Interviewer: The target is a G domain-containing protein from Bacteroidia.

Target sequence: MEQKLLIGVLGNLGAGKTTTWNNFFGRNVHTGKNVRHITIHDQKIPVFLINGAPLERKTNLEYILPDEDPKIVLSSFLYHKDVKQNFEFFIKKGYDLYILWLNPGYSDPDDKFLFYNAGIINYLMSNGATVSVKNGKMMPEFRVNDIKNYLYAWYKTHSNLEYK

Starting binder: ERIFRMIDVDQTPTRLTLTYRADEPISEDEVLDLLREGILGEGEIERERLPSPDGRQRVVVRARYRNVLLTAVVEGDSITFTSRVLPPQ

This is the structural model for those sequences.
């Protein structure tokens, strides 16, 4: 059975979500209609990018994604009570979730403690998501390197599943 | 206006622990409000007061959301939140 992966960057408005994906690709990127490729070491990996959180775009995921589920989705997510519907969409389709939580986000005040608002992190963890906390005020290369490492390891493991 | 700085993050595949330092001692009511926001308005909250190694009182507050246990430990101006995925029943 082919496994699917969602890598999400979750944060408030101005947290560094777009900056993360632009740095990841090494150029300004927009949500496209087609699968893209990213080369990491010896692998050219097909990925579908959603740059611009669905809640910020006011668009349903079913209208953004192609009919055939992409194996790997890279997406931005707005830290908002309604974001659980966006995660549910991927959970119901059987995606593994790896979520970077930008906390604090780039534009967040340092003194905001209420990042647990609306129970979003506990919801993600209760559904088996891997949550990684990153400081959005730091240089994006640090979190981008972590995303690339996770994606590479995941891809290498799941491109060989037919042997076991 | 409260000032909280996140001073530590520790995590495993099933556990996330965040430690914050406040500019003033953290009240029990403040902790309860923060936990209620984290449990989606559901769950049971319990508290207990325990001595710490340095003799200061510490408050432990727990809440459950489905298979996730959220624990807040408060000692003076420090609060540590831990979300832990519990084993299947």
């Amino acid at each position: 059975m082919e496994q699917k992966l969602l890598i999400g960057v979750l944060g408030n408005l101005g947290a560094g979500k777009t900056t993360t994906w632009n740095n990841f690709f090494g150029r300004n990127v927009h949500t496209g209609k087609n699968v893209r490729h990213i080369t990491i070491h010896d692998q050219k990996i097909p990925v579908f990018l959603i740059n611009g959180a669905p809640l910020e775009r006011k668009t349903n995921l079913e209208y953004i994604l192609p009919d055939e589920d992409p194996k790997i989705v890279l997406s931005s997510f707005l830290y908002h009570k309604d974001v659980k519907q966006n995660f549910e969409f991927f959970i119901k389709k059987g995606y593994d979730l790896y979520i970077l939580w930008l906390n604090p986000g780039y534009s967040d005040p340092d003194d905001k403690f209420l990042f647990y608002n609306a129970g979003i992190i506990n919801y993600l963890m209760s559904n088996g998501a891997t949550v990684s906390v990153k400081n959005g005020k730091m240089m994006p290369e640090f979190r981008v390197n972590d995303i690339k490492n996770y994606l590479y390891a995941w891809y290498k493991t799941h491109s060989n599943l037919e042997y076991k | 206006e409260r000032i909280f700085r996140m001073i530590d993050v520790d995590q495993t595949p099933t556990r996330l622990t965040l430690t914050y330092r406040a500019d003033e001692p953290i009240s029990e009511d403040e902790v309860l409000d923060l936990l209620r926001e984290g449990i989606l308005g559901e769950g049971e909250i319990e508290r207990e007061r325990l001595p710490s190694p340095d003799g200061r009182q510490r408050v432990v507050v727990r809440a459950r959301y489905r298979n996730v246990l959220l624990t807040a430990v408060v000692e003076g101006d420090s609060i540590t939140f831990t979300s832990r995925v519990l084993p299947p029943q």

Designer: Every structure and outcome here is a computed prediction, with no lab measurement behind it.

Interviewer: Does F4->W in the binder improve predicted binding, or is it a liability?

Designer: Neither; it's neutral. On the binder's first strand, F4 only grazes target D111 and F113. The larger tryptophan rests against target F115, as binder L34 now does too, but the added contact brings no clear gain. The starting binder remains the working design.

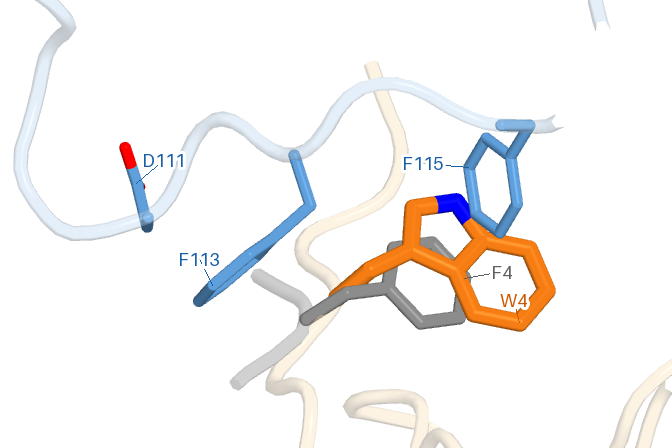
F4->W near target D111, F113 and F115, with the old side chain gray, the new one orange and target residues blue. Here and below, any dashes link polar atoms that lie close in one sampled model; some don't hold up in repeat predictions, and the text doesn't count them.

Interviewer: Give a verdict on T14->F/R15->Y/V68->W: tighter, looser, or the same in the prediction?

Designer: Much looser, and none is kept. Binder T14 and R15 only brush target M125, while V68, on the fifth strand, sits against M125 and S126 of a target helix. With the three aromatics, the binder has no reliable placement. Tryptophan may crowd that helix, but the blame can't be assigned to one replacement.

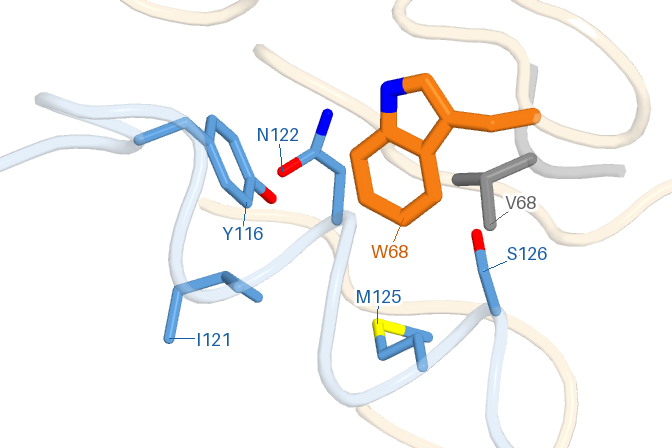
V68->W beside target Y116, I121, N122, M125 and S126.

Interviewer: Would V68->N alone be expected to bind less well than the working design?

Designer: Yes, far less well, so valine stays. Asparagine keeps the contact with target S126 but loses M125. It is close to valine in size, which suggests the trouble is a polar amide where methionine needs a nonpolar partner.

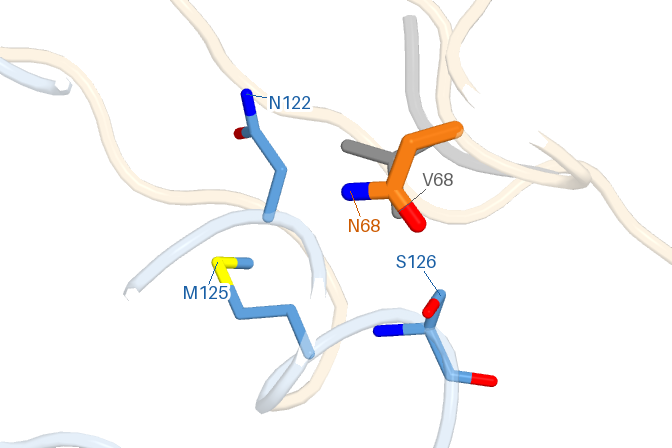
V68->N with target N122, M125 and S126.

Interviewer: Does F81->L help or hurt the modelled binding?

Designer: Neither, and it isn't adopted. On the binder's sixth strand, F81 has only a light contact with target Y116. Leucine lies against target F115, which binder L34 also picks up. Either hydrophobic side chain seems acceptable beside this aromatic loop.

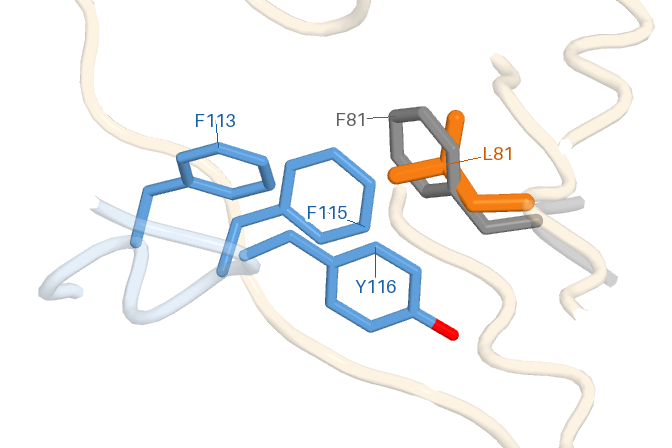
F81->L near target F113, F115 and Y116.

Interviewer: What's the computed verdict on Q11->N/L18->R/Y65->A: tighter, looser, or the same?

Designer: Far looser, so the working design stands. Binder Q11 meets target S132, L18 meets W101 and Y116, and Y65 meets N122 and S126. After the replacements, no convincing complex emerges. Putting a charge among aromatics and removing a large ring are both plausible causes, which this round can't separate.

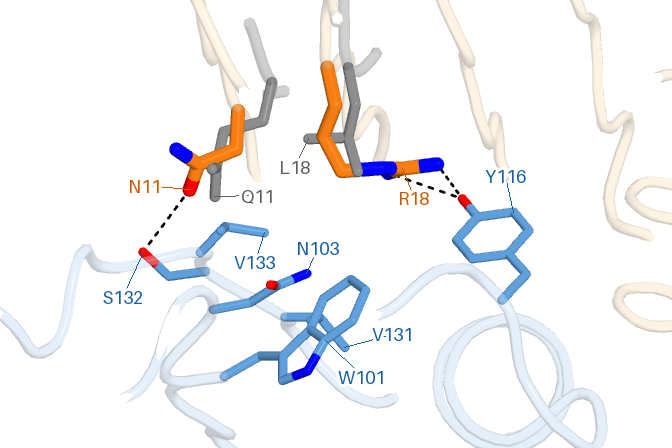
L18->R and Q11->N with target W101, N103, Y116 and V131 to V133.

Interviewer: Would Y20->I/L70->S/V85->W weaken predicted binding?

Designer: Yes, greatly, and all three are discarded. Binder Y20 normally rests on target F113, L70 on Y116 and V85 on M125. The variant's position on the target is too uncertain to read new contacts. Losing a ring, adding polarity and adding bulk could each disturb this largely hydrophobic surface.

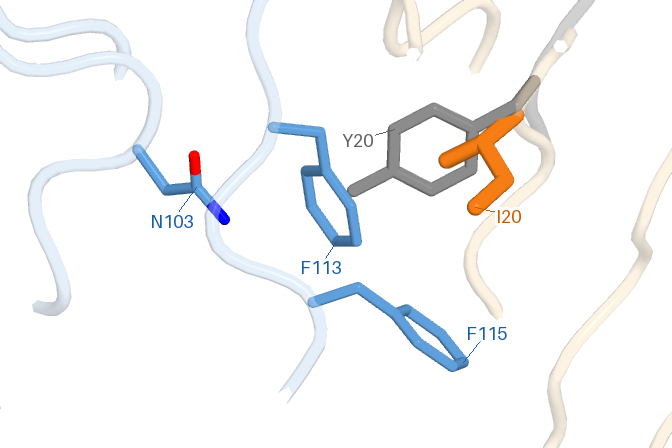
Y20->I beside target N103, F113 and F115.

Interviewer: Is L70->V predicted to be an improvement or a liability?

Designer: An improvement, and it enters the working design. Both side chains lie against target Y116 from the binder's fifth strand, so the contacts don't explain the gain. Valine is smaller and generally suits strands, so it may simply fit more comfortably while staying nonpolar.

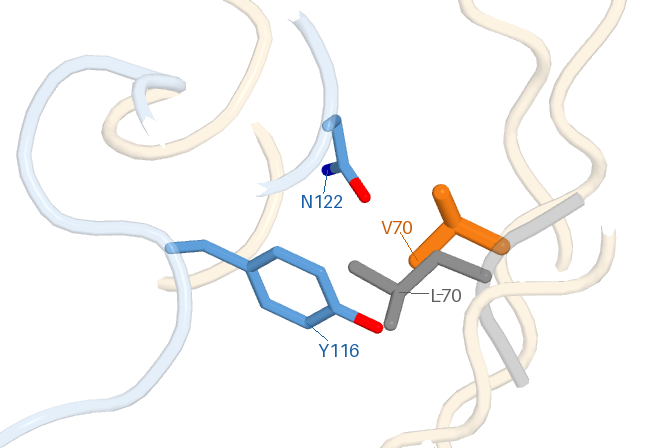
L70->V next to target Y116 and N122.

Interviewer: And L16->I/E37->A/L40->N: tighter, looser, or the same?

Designer: About the same in the prediction, so they aren't carried forward. On the binder's second strand, isoleucine keeps leucine's contacts with target M125 and V133 and adds V131. Binder Q11 gains a hydrogen bond to the V133 backbone. E37 skims target Y116 through G119, whereas alanine skims only Y116. N40 just reaches target K84, where L40 has no consistent partner. Small gains and losses may cancel.

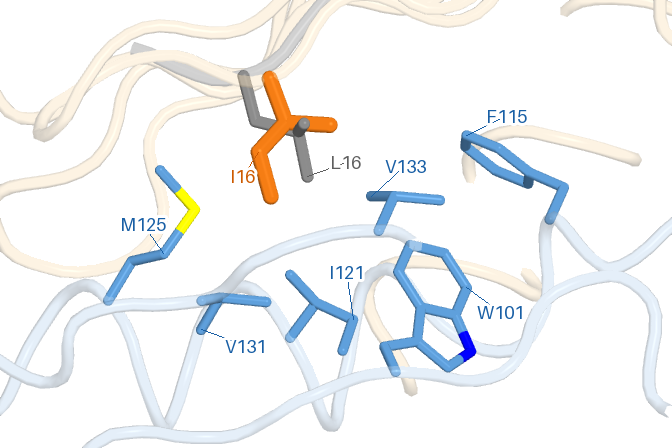
L16->I among target W101, F115, I121, M125, V131 and V133.

Interviewer: Would the L18->T variant be expected to bind less well?

Designer: Yes, less well, and leucine stays. From the second strand, binder L18 leans on target W101. Threonine loses that contact and only grazes target V133, although binder M6 now meets V133. A short, partly polar side chain probably covers this hydrophobic patch poorly.

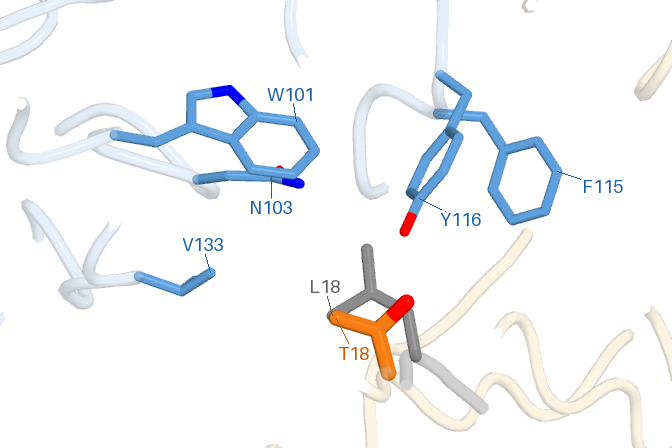
L18->T with target W101, N103, F115, Y116 and V133.

Interviewer: Does R15->N/Y20->I/S83->M improve computed binding, or is it a liability?

Designer: It's a liability, and it's dropped. Binder position 15 still brushes target M125, and I20 keeps tyrosine's contacts with F113 and F115. On the sixth strand, S83 hydrogen-bonds to target Y116 and N122; methionine touches N122 and M125 but makes neither bond. Binder L18 also loses W101.

Elsewhere, binder F4 gains a backbone hydrogen bond with target F113, M6 meets V133 and I39 meets F115, without making up the difference. The lost serine bonds are a reasonable suspect, though they aren't tested alone.

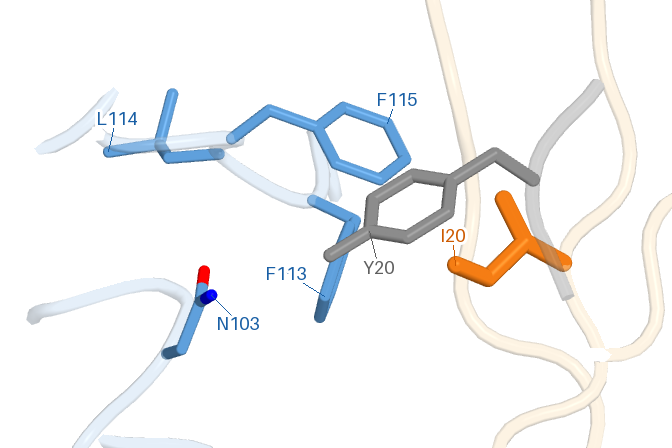
Y20->I near target N103, F113, L114 and F115.

Interviewer: Your verdict on L18->I: is predicted binding tighter, looser, or the same?

Designer: Much the same, so L18 remains. Isoleucine trades leucine's firm contact with target W101 for light ones with W101 and V133. Since it is tolerated and threonine isn't, size and nonpolar character seem to matter more than close contact with that ring.

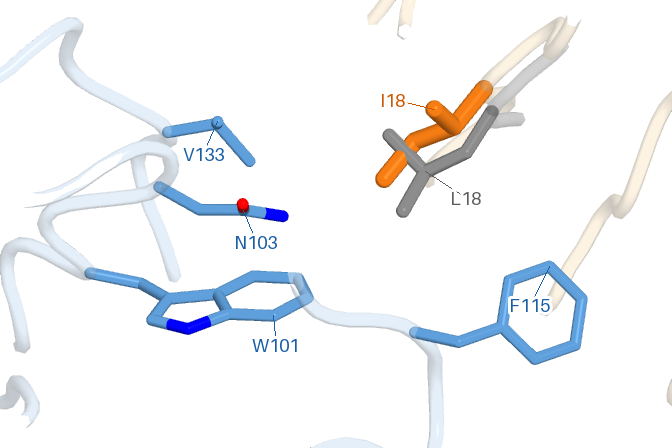
L18->I with target W101, N103, F115 and V133.

Interviewer: Would E1->D/V70->D/S83->V bind less well than the working design?

Designer: Yes, the prediction is weaker, and none is retained. Binder position 1 stays at the fringe by target K112. D70 exchanges valine's contact with target Y116 for a hydrogen bond to N122. V83 touches Y116 and M125 but lacks serine's hydrogen bonds. Binder Y65 also loses target Y123, and V68 loses M125. A partly buried charge and the missing serine hydroxyl could both contribute.

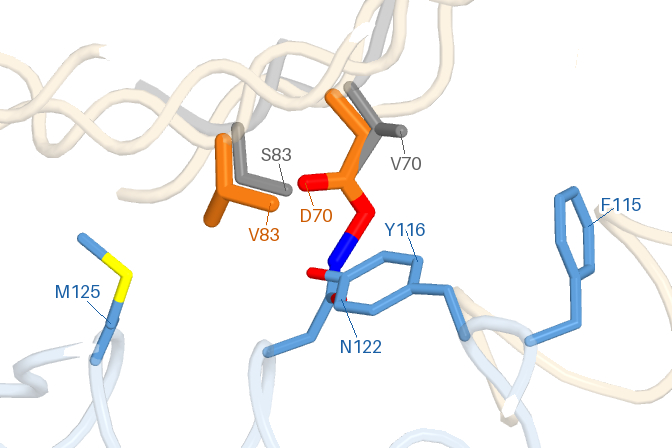
S83->V and V70->D with target F115, Y116, N122 and M125.

Interviewer: Does Y65->S help predicted binding, or count against it?

Designer: It counts heavily against it, so tyrosine stays. From the binder's fourth strand, Y65 spans N122, Y123 and S126 on the target helix. Serine has no lasting contact with the target. Both carry a hydroxyl, so the ring's reach and broad surface are probably what matter.

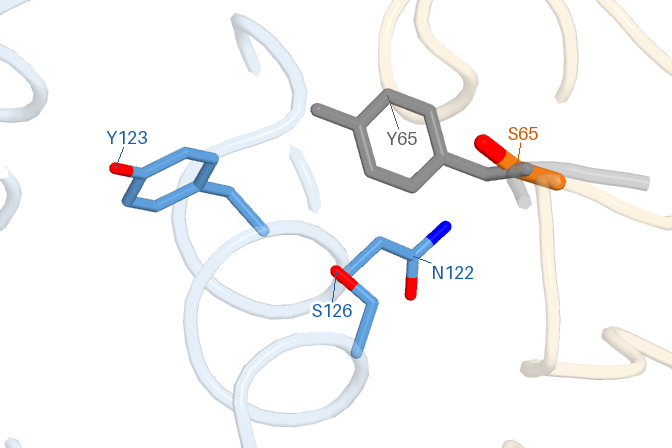
Y65->S beside target N122, Y123 and S126.

Interviewer: How about L34->F/G38->A/L40->N: tighter, looser, or the same?

Designer: Tighter, as modelled, and all three join the working design. On the binder's helix, L34 only grazes target Y116, whereas phenylalanine nestles against F113 and F115. G38 makes a backbone hydrogen bond with target G119; alanine instead contacts Y116 and hydrogen-bonds through its backbone to N122. In the following loop, N40 meets target A118, where leucine has no regular contact.

Binder F4 and F81 also gain target F113, while Y20 loses F115 and hydrogen-bonds to N103. The helix appears to engage the target's aromatic loop more fully, but no single replacement can take the credit.

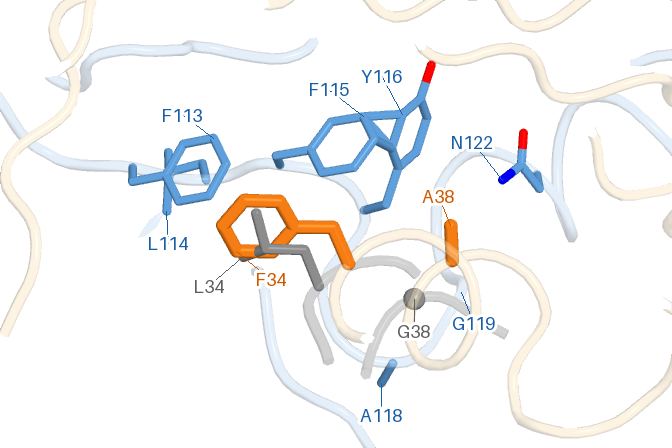
G38->A and L34->F with target F113 to Y116, A118, G119 and N122.

Interviewer: Would F4->H/V70->L/S83->I be expected to bind less well than that design?

Designer: Yes, less well, so they are left out. Binder position 4 shifts from target F113 to F115, and L70 presses on N122, which valine now only brushes. I83 contacts target I121, N122 and M125 but gives up serine's hydrogen bonds.

Binder Y20 regains F115, but the helix loses several contacts: F34 with F113, A38 with Y116, and E37's backbone bond with G119. Extra bulk at 70 and 83 may nudge it away, though histidine could also play a part.

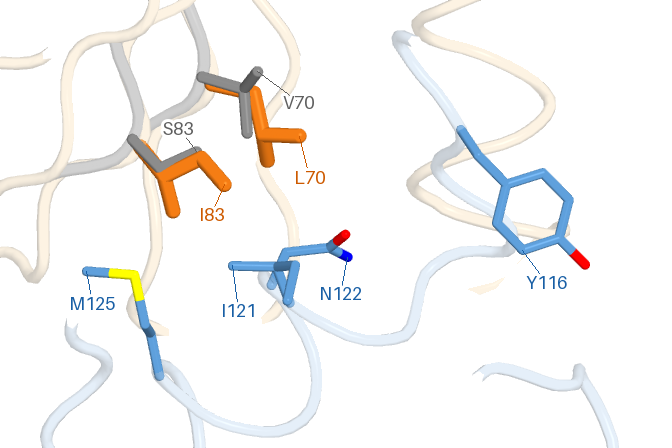
S83->I and V70->L with target Y116, I121, N122 and M125.

Interviewer: Which design comes out best overall?

Designer: The one carrying L34->F/G38->A/L40->N/L70->V. It is predicted to bind better than the start, with a confidently modelled interface.

Final binder: ERIFRMIDVDQTPTRLTLTYRADEPISEDEVLDFLREAINGEGEIERERLPSPDGRQRVVVRARYRNVLVTAVVEGDSITFTSRVLPPQ

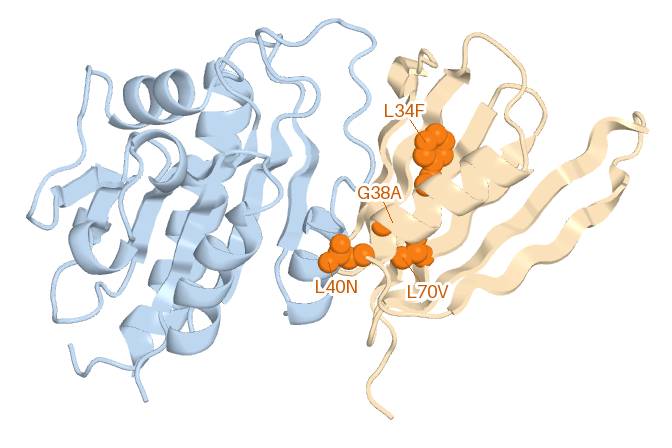
The whole final complex, with the target pale blue, the binder pale orange and side chains that differ from the start as orange spheres.

Interviewer: What does this target want from a binder?

Designer: The predictions favor broad hydrophobic coverage with a few well-placed hydrogen bonds. At the target helix, the clearest needs are a large ring at binder 65, across N122, Y123 and S126, and a compact nonpolar residue at 68, against M125. Binder V85 adds to that coverage. Target W101 and V133 suit leucine or isoleucine at binder 16 and 18.

Around the target loop from F113 to G119, they favor F34, A38 and N40 as a set, supported by aromatics at binder 4 and 20 and a hydrophobic residue at 81. Valine is preferred to leucine at 70. Serine at 83, bonded to target Y116 and N122, looks worth keeping: every variant lacking it fares worse, although each has other replacements too.

The predictions argue against shrinking binder 65 or putting polar side chains at 18 or 68. More tentatively, avoid a charge at 70 and added bulk at 68, 83 or 85.